# Sequence changes in a nanobody against Streptococcus DprA

The target was the sterile alpha motif domain-containing DNA processing protein A (DprA) from Streptococcus.

Target sequence: MDNFDIYKLKTAGLTNQQVINVLEYAEIREKELSVKDMAVVSECRNPALFIEKYLQLDDDLLRQEFEKFPSFSILEDVYPWDLSEIYNPPVLLFIKVIWIC

Starting nanobody, numbered sequentially like the target: QVQLVESGGGSVQAGGSLRLSCAASGRTDRRLPMAWFRQAPGKERENVAVIAAFTEITYYAESVKGRFTISRDNAKNTVYLQMNSLKPEDTAVYYCAAFDRGGRRHITAENAAYWGQGTQVTVSS

Predicted complex (target, then binder):
Amino acid sequence: MDNFDIYKLKTAGLTNQQVINVLEYAEIREKELSVKDMAVVSECRNPALFIEKYLQLDDDLLRQEFEKFPSFSILEDVYPWDLSEIYNPPVLLFIKVIWIC
Amino acid sequence: QVQLVESGGGSVQAGGSLRLSCAASGRTDRRLPMAWFRQAPGKERENVAVIAAFTEITYYAESVKGRFTISRDNAKNTVYLQMNSLKPEDTAVYYCAAFDRGGRRHITAENAAYWGQGTQVTVSS
Repeated sequence: MDNFDIYKLKTAGLTNQQVINVLEYAEIREKELSVKDMAVVSECRNPALFIEKYLQLDDDLLRQEFEKFPSFSILEDVYPWDLSEIYNPPVLLFIKVIWIC
Repeated sequence: QVQLVESGGGSVQAGGSLRLSCAASGRTDRRLPMAWFRQAPGKERENVAVIAAFTEITYYAESVKGRFTISRDNAKNTVYLQMNSLKPEDTAVYYCAAFDRGGRRHITAENAAYWGQGTQVTVSS
């Protein structure tokens, strides 16, 4: 799973911890997960709502928004380790640069 | 850099138990996926068990399911392998491994970033 996959899961309503559950399950079990599998593995409270939101997302439109800024996830070495140790750490961080000409 | 040191290997009779330890040390306390591999003479190194970095999600090779348990003590930076109901076919050198973070890496011996020196486990009939 890549950072776009993380972004999509967050947009579909999963919490940071619920996304981490999905990511590590896929990594450790080396499995591609269906949306139903992700609902179960995430341990989200309302699997039906998550599945509905996830299936309604348009990947092309979502990817255009995702690609506006570079990102890194909690699974990458560049992620600040102090931040990874807080309660419910953000799973995905975006880098935004403001240009003043 | 991460250094890994295994301990707890030895000789035991079939049906016995051993607990392996893998102490991690180094520049950072960053949590990494950890695994135990083993290699018997004349065989390829095989994955035995894996534990996730942030969750308690685990994986076990079919040959050890129900007998072996991987666990982590984050306060001690140590990963354990509890081996119960040992069989002669469990005889091998056991290696601890850690993996750098990356969303596309498989948990395989080829992708391990750090290795311990190994500890011998011998199970006699």

All structures and outcomes here were computed, with the effect of each change inferred from a predicted complex rather than measured.

## G102V + H106G

The first mutant, G102V + H106G in CDR3, ranked level with the starting design, which remained the running best. Binder H106 had rested against target E30, and glycine kept only a trace of that contact. G102 had grazed target L75, while valine found no lasting partner. Binder F54 also lost its contact with L75. These contacts apparently contributed little.

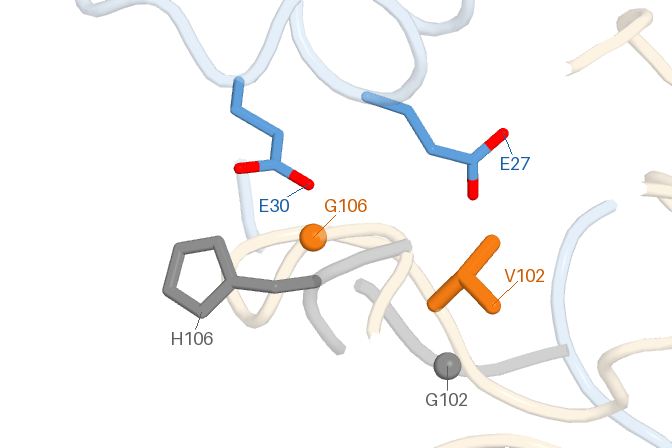
G102V + H106G near target E27 and E30, with old side chains in gray, new ones in orange and target residues in blue. Only one of the repeated predictions is pictured each time, with dashes for its possible hydrogen bonds; the text follows the consensus of the predictions, so the two can differ.

## R30S + G103A

Predicted affinity was essentially unchanged by R30S + G103A, and neither change was kept. In CDR1, R30 had hydrogen-bonded to the backbone of target D77 and lain against D77 and W81; the short serine only brushed W81. In CDR3, alanine lost the faint contact of G103 with target M1. Binder F54 left target L75, but binder G102 gained a backbone hydrogen bond to it, perhaps offsetting the losses.

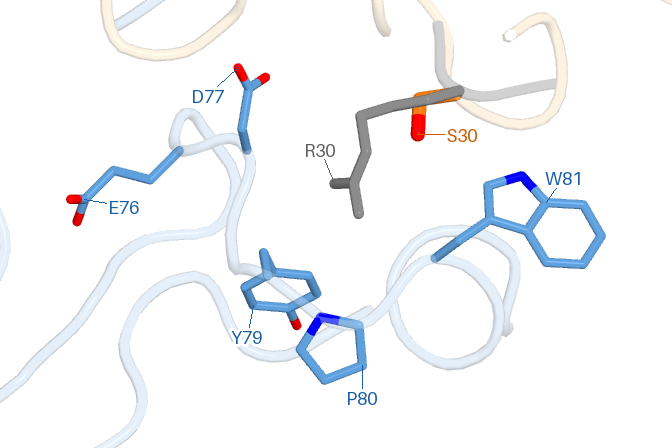
R30S beside target D77 and W81.

## F54Y + R101Q

F54Y + R101Q made no appreciable difference in silico, so the starting design stayed. At CDR2 position 54, tyrosine preserved the backbone hydrogen bond to target E24 and the packing against E24, I74 and L75, losing only S84. In CDR3, glutamine gave up R101's hydrogen bond to the target L75 backbone and its contacts with L75 and E76. Binder R30 moved against L75 and binder T55 against E24, which may have compensated.

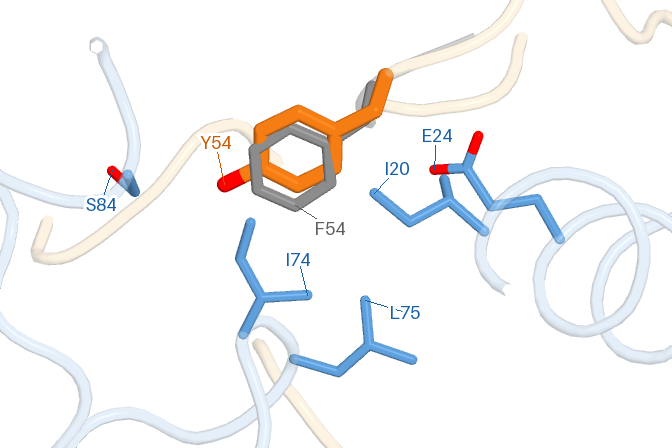
F54Y among target I20, E24, I74, L75 and S84.

## T58Y + D100T

The mutant T58Y + D100T ranked far lower and was discarded. It had no reliable predicted pose, so its contacts could not be read. T58 in CDR2 had hydrogen-bonded through its backbone to target R29, and D100 in CDR3 had sat near the like-charged target D77. Removing that repulsion might have been expected to help. The bulky tyrosine may have fitted poorly, or the aspartate may have supported the shape of CDR3.

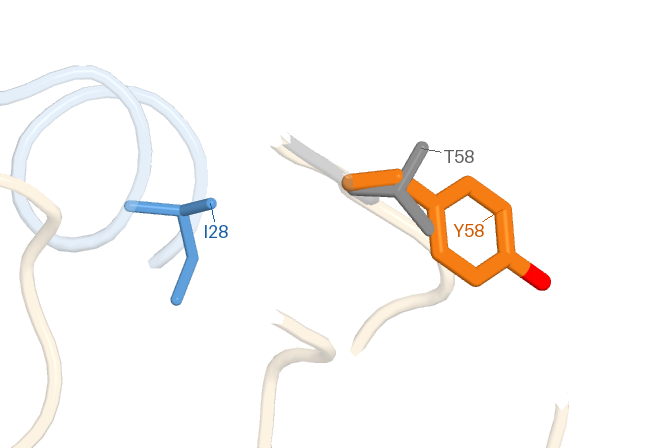
T58Y near target I28, with the mutant laid onto the earlier design's pose.

## R31T + R101V

With R31T + R101V, predicted affinity fell sharply, and the running best stood. Again no dependable pose emerged. R31 in CDR1 had formed a salt bridge with target E85, and R101 had engaged the target loop at L75 and E76. Because glutamine had been tolerated at 101, I would suspect the lost salt bridge, although a β-branched valine could also have disturbed CDR3.

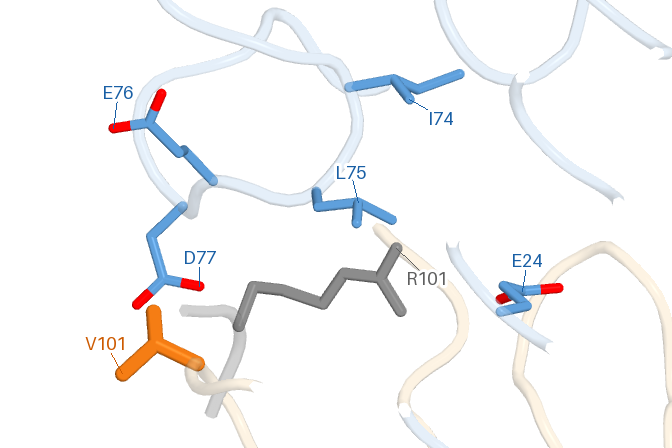
R101V near target L75, E76 and D77, with the mutant laid onto the earlier design's pose.

## D29Q + T58V

D29Q + T58V was predicted to bind better and became the running best. Binder D29 in CDR1 had made no persistent contact, whereas glutamine reached target W81. The change also removed a negative charge from a loop facing the acidic target residues D77 and E85. Valine, nearly the same shape as threonine, kept the backbone hydrogen bond from position 58 to target R29. The new contact pointed toward Q29, but neither change was tested alone.

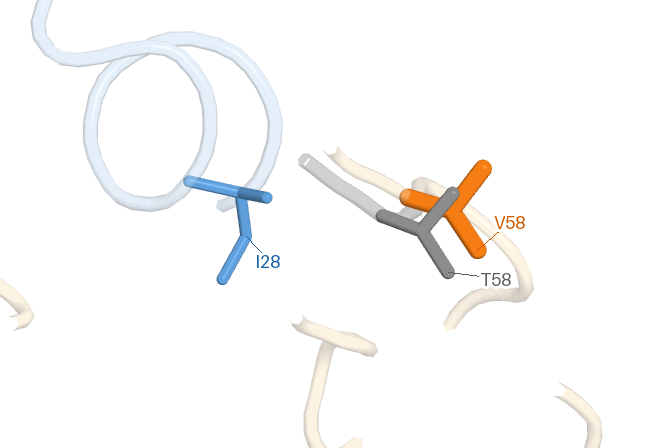
T58V beside target I28.

## V58I + Y59R

The CDR2 mutant V58I + Y59R neither gained nor lost rank and was set aside. Isoleucine retained the backbone bond to target R29. Y59 had leaned on that same arginine, while R59 hydrogen-bonded to the target I28 backbone and formed a salt bridge with target E30. Binder F54 also picked up target I20. Against these gains, binder Q29 lost target W81 and binder I57 lost target N21, so the effects may have cancelled.

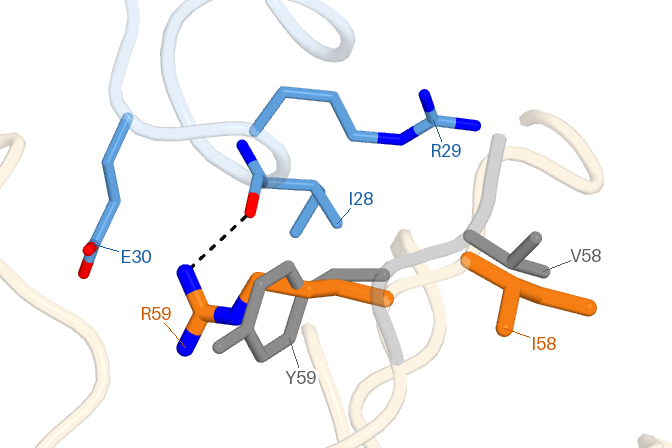
Y59R + V58I alongside target I28, R29 and E30.

## R31L + F54W

R31L + F54W underperformed by a wide margin in silico and was rejected. Leucine could not replace the salt bridge between binder R31 and target E85, and scarcely reached the glutamate. Tryptophan at 54 kept the backbone bond to target E24 and the packing against E24 and I74, exchanging S84 for I20. Its bulk may have cost something, but this was the second large drop in a mutant lacking R31, which strengthened the case for the salt bridge.

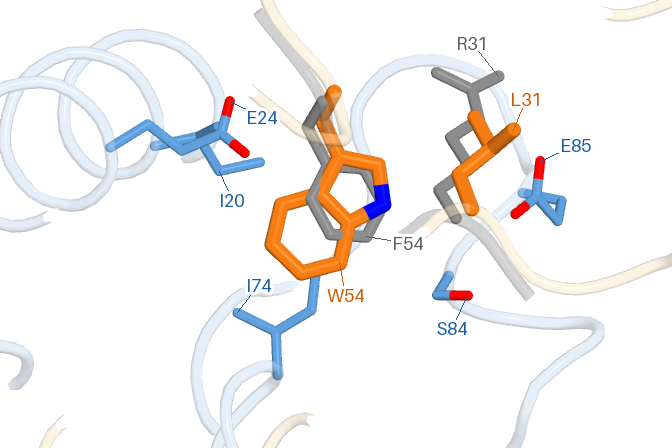
F54W + R31L with target I20, E24, I74, S84 and E85.

## V58T + R101L

Predicted binding held steady with V58T + R101L, and the running best was retained. Restoring threonine at 58 preserved the backbone bond to target R29, as expected for a main-chain interaction. Leucine at 101 left target L75 and only skimmed target E27. Binder R30 then hydrogen-bonded to the L75 backbone and contacted E76, apparently taking over the role R101 had played in the starting design.

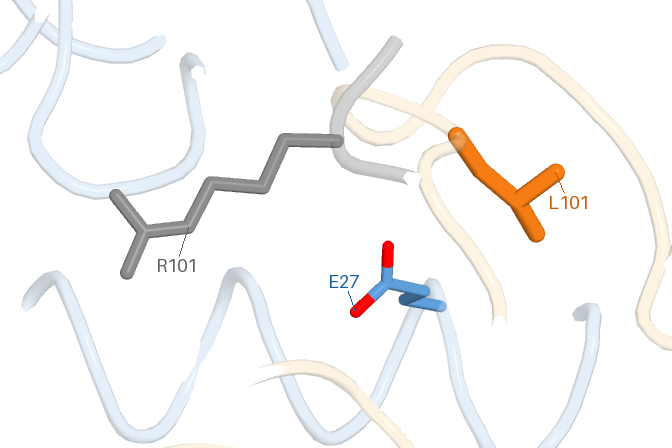
R101L near target E27, with the old binder laid onto the new pose.

## F54L + Y59R

Predicted affinity increased with F54L + Y59R, and both CDR2 changes were carried forward. Leucine kept the backbone bond to target E24 and the contacts with E24 and I74, trading the polar S84 for the hydrophobic I20. R59 again bonded to the target I28 backbone and paired with E30, this time also preserving the tyrosine's contact with target R29. Binder T55 settled against E24 as well.

Y59R had brought no net gain alongside V58I, so the benefit here may have come from leucine suiting this aliphatic patch, or from the combination.

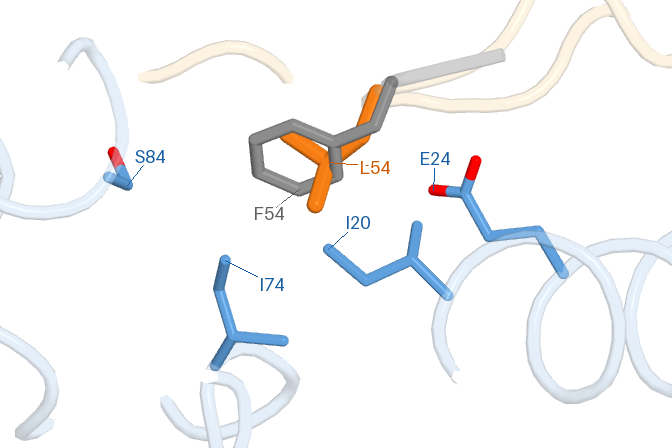
F54L among target I20, E24, I74 and S84.

## R101N + I107F

The CDR3 mutant R101N + I107F ranked higher and became the running best. I107 had offered only a backbone hydrogen bond to target E30. Phenylalanine kept it and added packing against target E27, I28 and E30, where the helix gives way to a loop. Asparagine at 101 made no lasting contact, and binder R30 replaced the old arginine at target L75, bonding to its backbone while leaving W81. Binder Q29 gained target D77. The added aromatic surface seemed the likelier source of improvement, though it was not isolated.

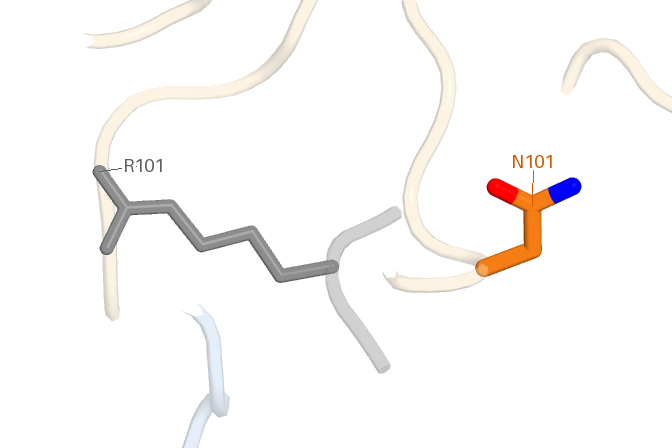
R101N, with the old binder laid onto the new pose and no target residue close enough to be drawn.

## Q29D + R59Y

Q29D + R59Y, which restored two starting residues, was predicted to bind worse and was dropped. Aspartate at 29 swapped the contact with target D77 for a backbone hydrogen bond to target W81, returning a negative charge to an acidic neighborhood. Tyrosine at 59 lost the E30 salt bridge and the I28 backbone bond, only grazing target I28 and R29. Binder R31 also lost target W81, and binder V50 lost I28. Either reversion could have been responsible.

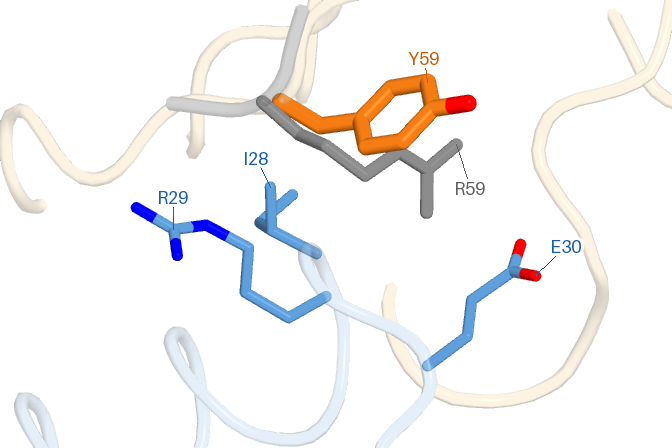
R59Y beside target I28, R29 and E30.

## P33A + R59S

Predicted affinity decreased with P33A + R59S, leaving the running best in place. P33 in CDR1 had lightly touched target E27 and I28, and alanine did not. Serine at 59 still met target I28 but lacked the reach and charge for the arginine's polar interactions. Binder F107 lost its backbone bond to target E30, binder V50 lost I28, and binder R31 lost target W81. This was consistent with R59 anchoring the interface near E30, though removing the proline may also have loosened CDR1.

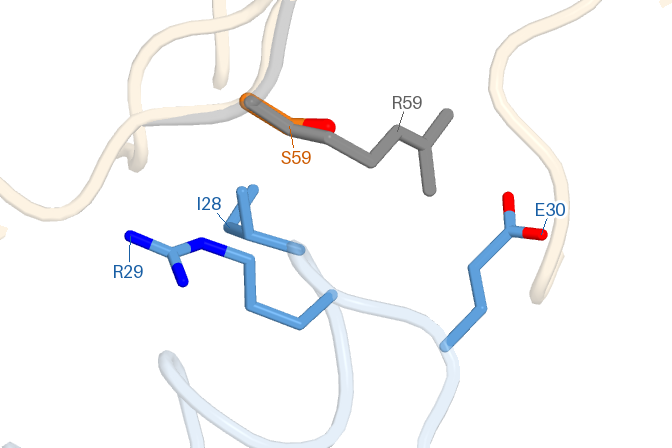
R59S beside target I28, R29 and E30.

## G102N + G103E

The ranking hardly moved for G102N + G103E, and the changes were not adopted. Neither CDR3 glycine had been in sustained contact with the target. N102 just brushed target E76 and D77, and E103 found no partner. Along with the earlier valine and alanine substitutions, this suggested a permissive stretch at the margin of the interface.

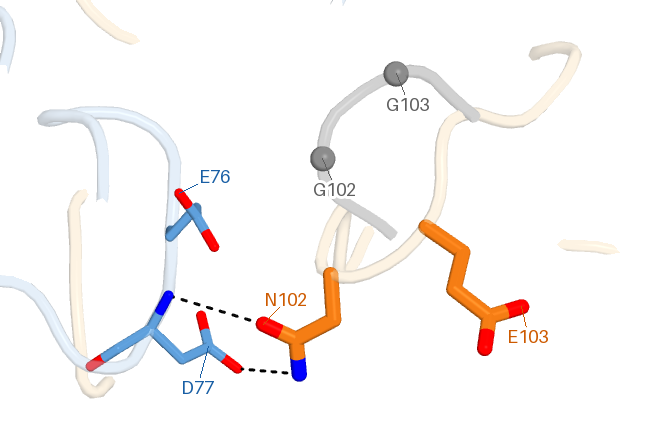
G102N + G103E near target E76 and D77, with the old binder laid onto the new pose.

## L54R + T55N

L54R + T55N ranked below the running best and was not kept. Arginine at 54 maintained contact with target I20, E24 and I74 and bonded to the S84 backbone, but lost L75. Asparagine at 55 preserved the threonine's interactions with target E24 and added hydrogen bonds to Q17 and N21. Meanwhile binder V50 lost target I28, and binder I57 lost N21. The extra hydrogen bonds may not have repaid the lost packing and the cost of placing a charge against a hydrophobic patch.

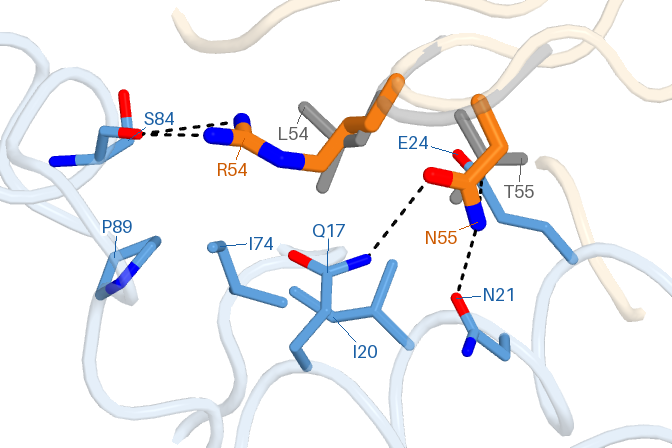
L54R + T55N with target Q17, I20, N21, E24, I74 and S84.

## T55H + R59N

T55H + R59N was predicted to bind much worse and was discarded. Histidine at 55 hydrogen-bonded to target Q17 and N21 and lay against Q17 and I20. It kept the backbone bond to target E24 but lost the threonine's side-chain bond and packing there. Asparagine at 59 retained only the contact with target R29, giving up I28 and E30. CDR2 had thus lost polar interactions at two places, which could explain the size of the drop.

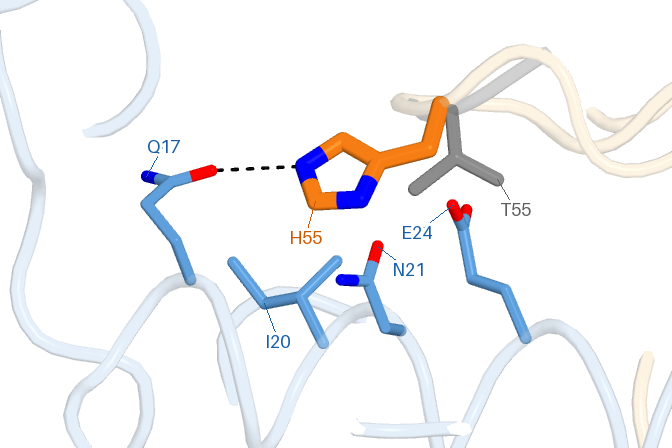
T55H among target Q17, I20, N21 and E24.

## What the predictions favor

The best design overall carried D29Q + F54L + T58V + Y59R + R101N + I107F. It ranked far higher than the start, and its interface was predicted with confidence.

Final nanobody: QVQLVESGGGSVQAGGSLRLSCAASGRTQRRLPMAWFRQAPGKERENVAVIAALTEIVRYAESVKGRFTISRDNAKNTVYLQMNSLKPEDTAVYYCAAFDNGGRRHFTAENAAYWGQGTQVTVSS

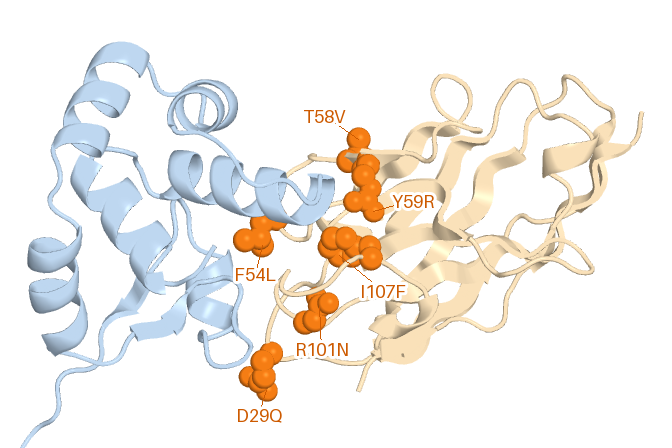
The final complex, with the target in pale blue, the binder in pale orange and side chains that differ from the start as orange spheres.

The predictions favored a CDR2 laid along the target helix bearing E24 and I28. Binder positions 53 to 55 held E24 through backbone hydrogen bonds, with T55 adding its hydroxyl, while V50, A52 and I57 covered I28. Position 54 suited a medium-sized hydrophobic side chain facing target I20, I74 and L75. Position 58 bound through its backbone and accepted threonine, valine or isoleucine.

Around this core, the modelled interface favored binder arginines at 31 and 59, paired with target E85 and E30, and an aromatic ring at 107 against target E27, I28 and E30. A neutral residue at binder 29 accompanied better rankings. Binder R30 engaged target L75 to D77 in the final model, although it had been replaceable at the start. Positions 101 to 103 contributed little directly.

Since changes always came in pairs, these preferences remain inferences. The predictions argued chiefly against removing R31 or R59. They also cautioned against tryptophan or arginine at 54, against replacing T55 to reach target Q17 and N21, and against combining a bulky residue at 58 with the loss of binder D100.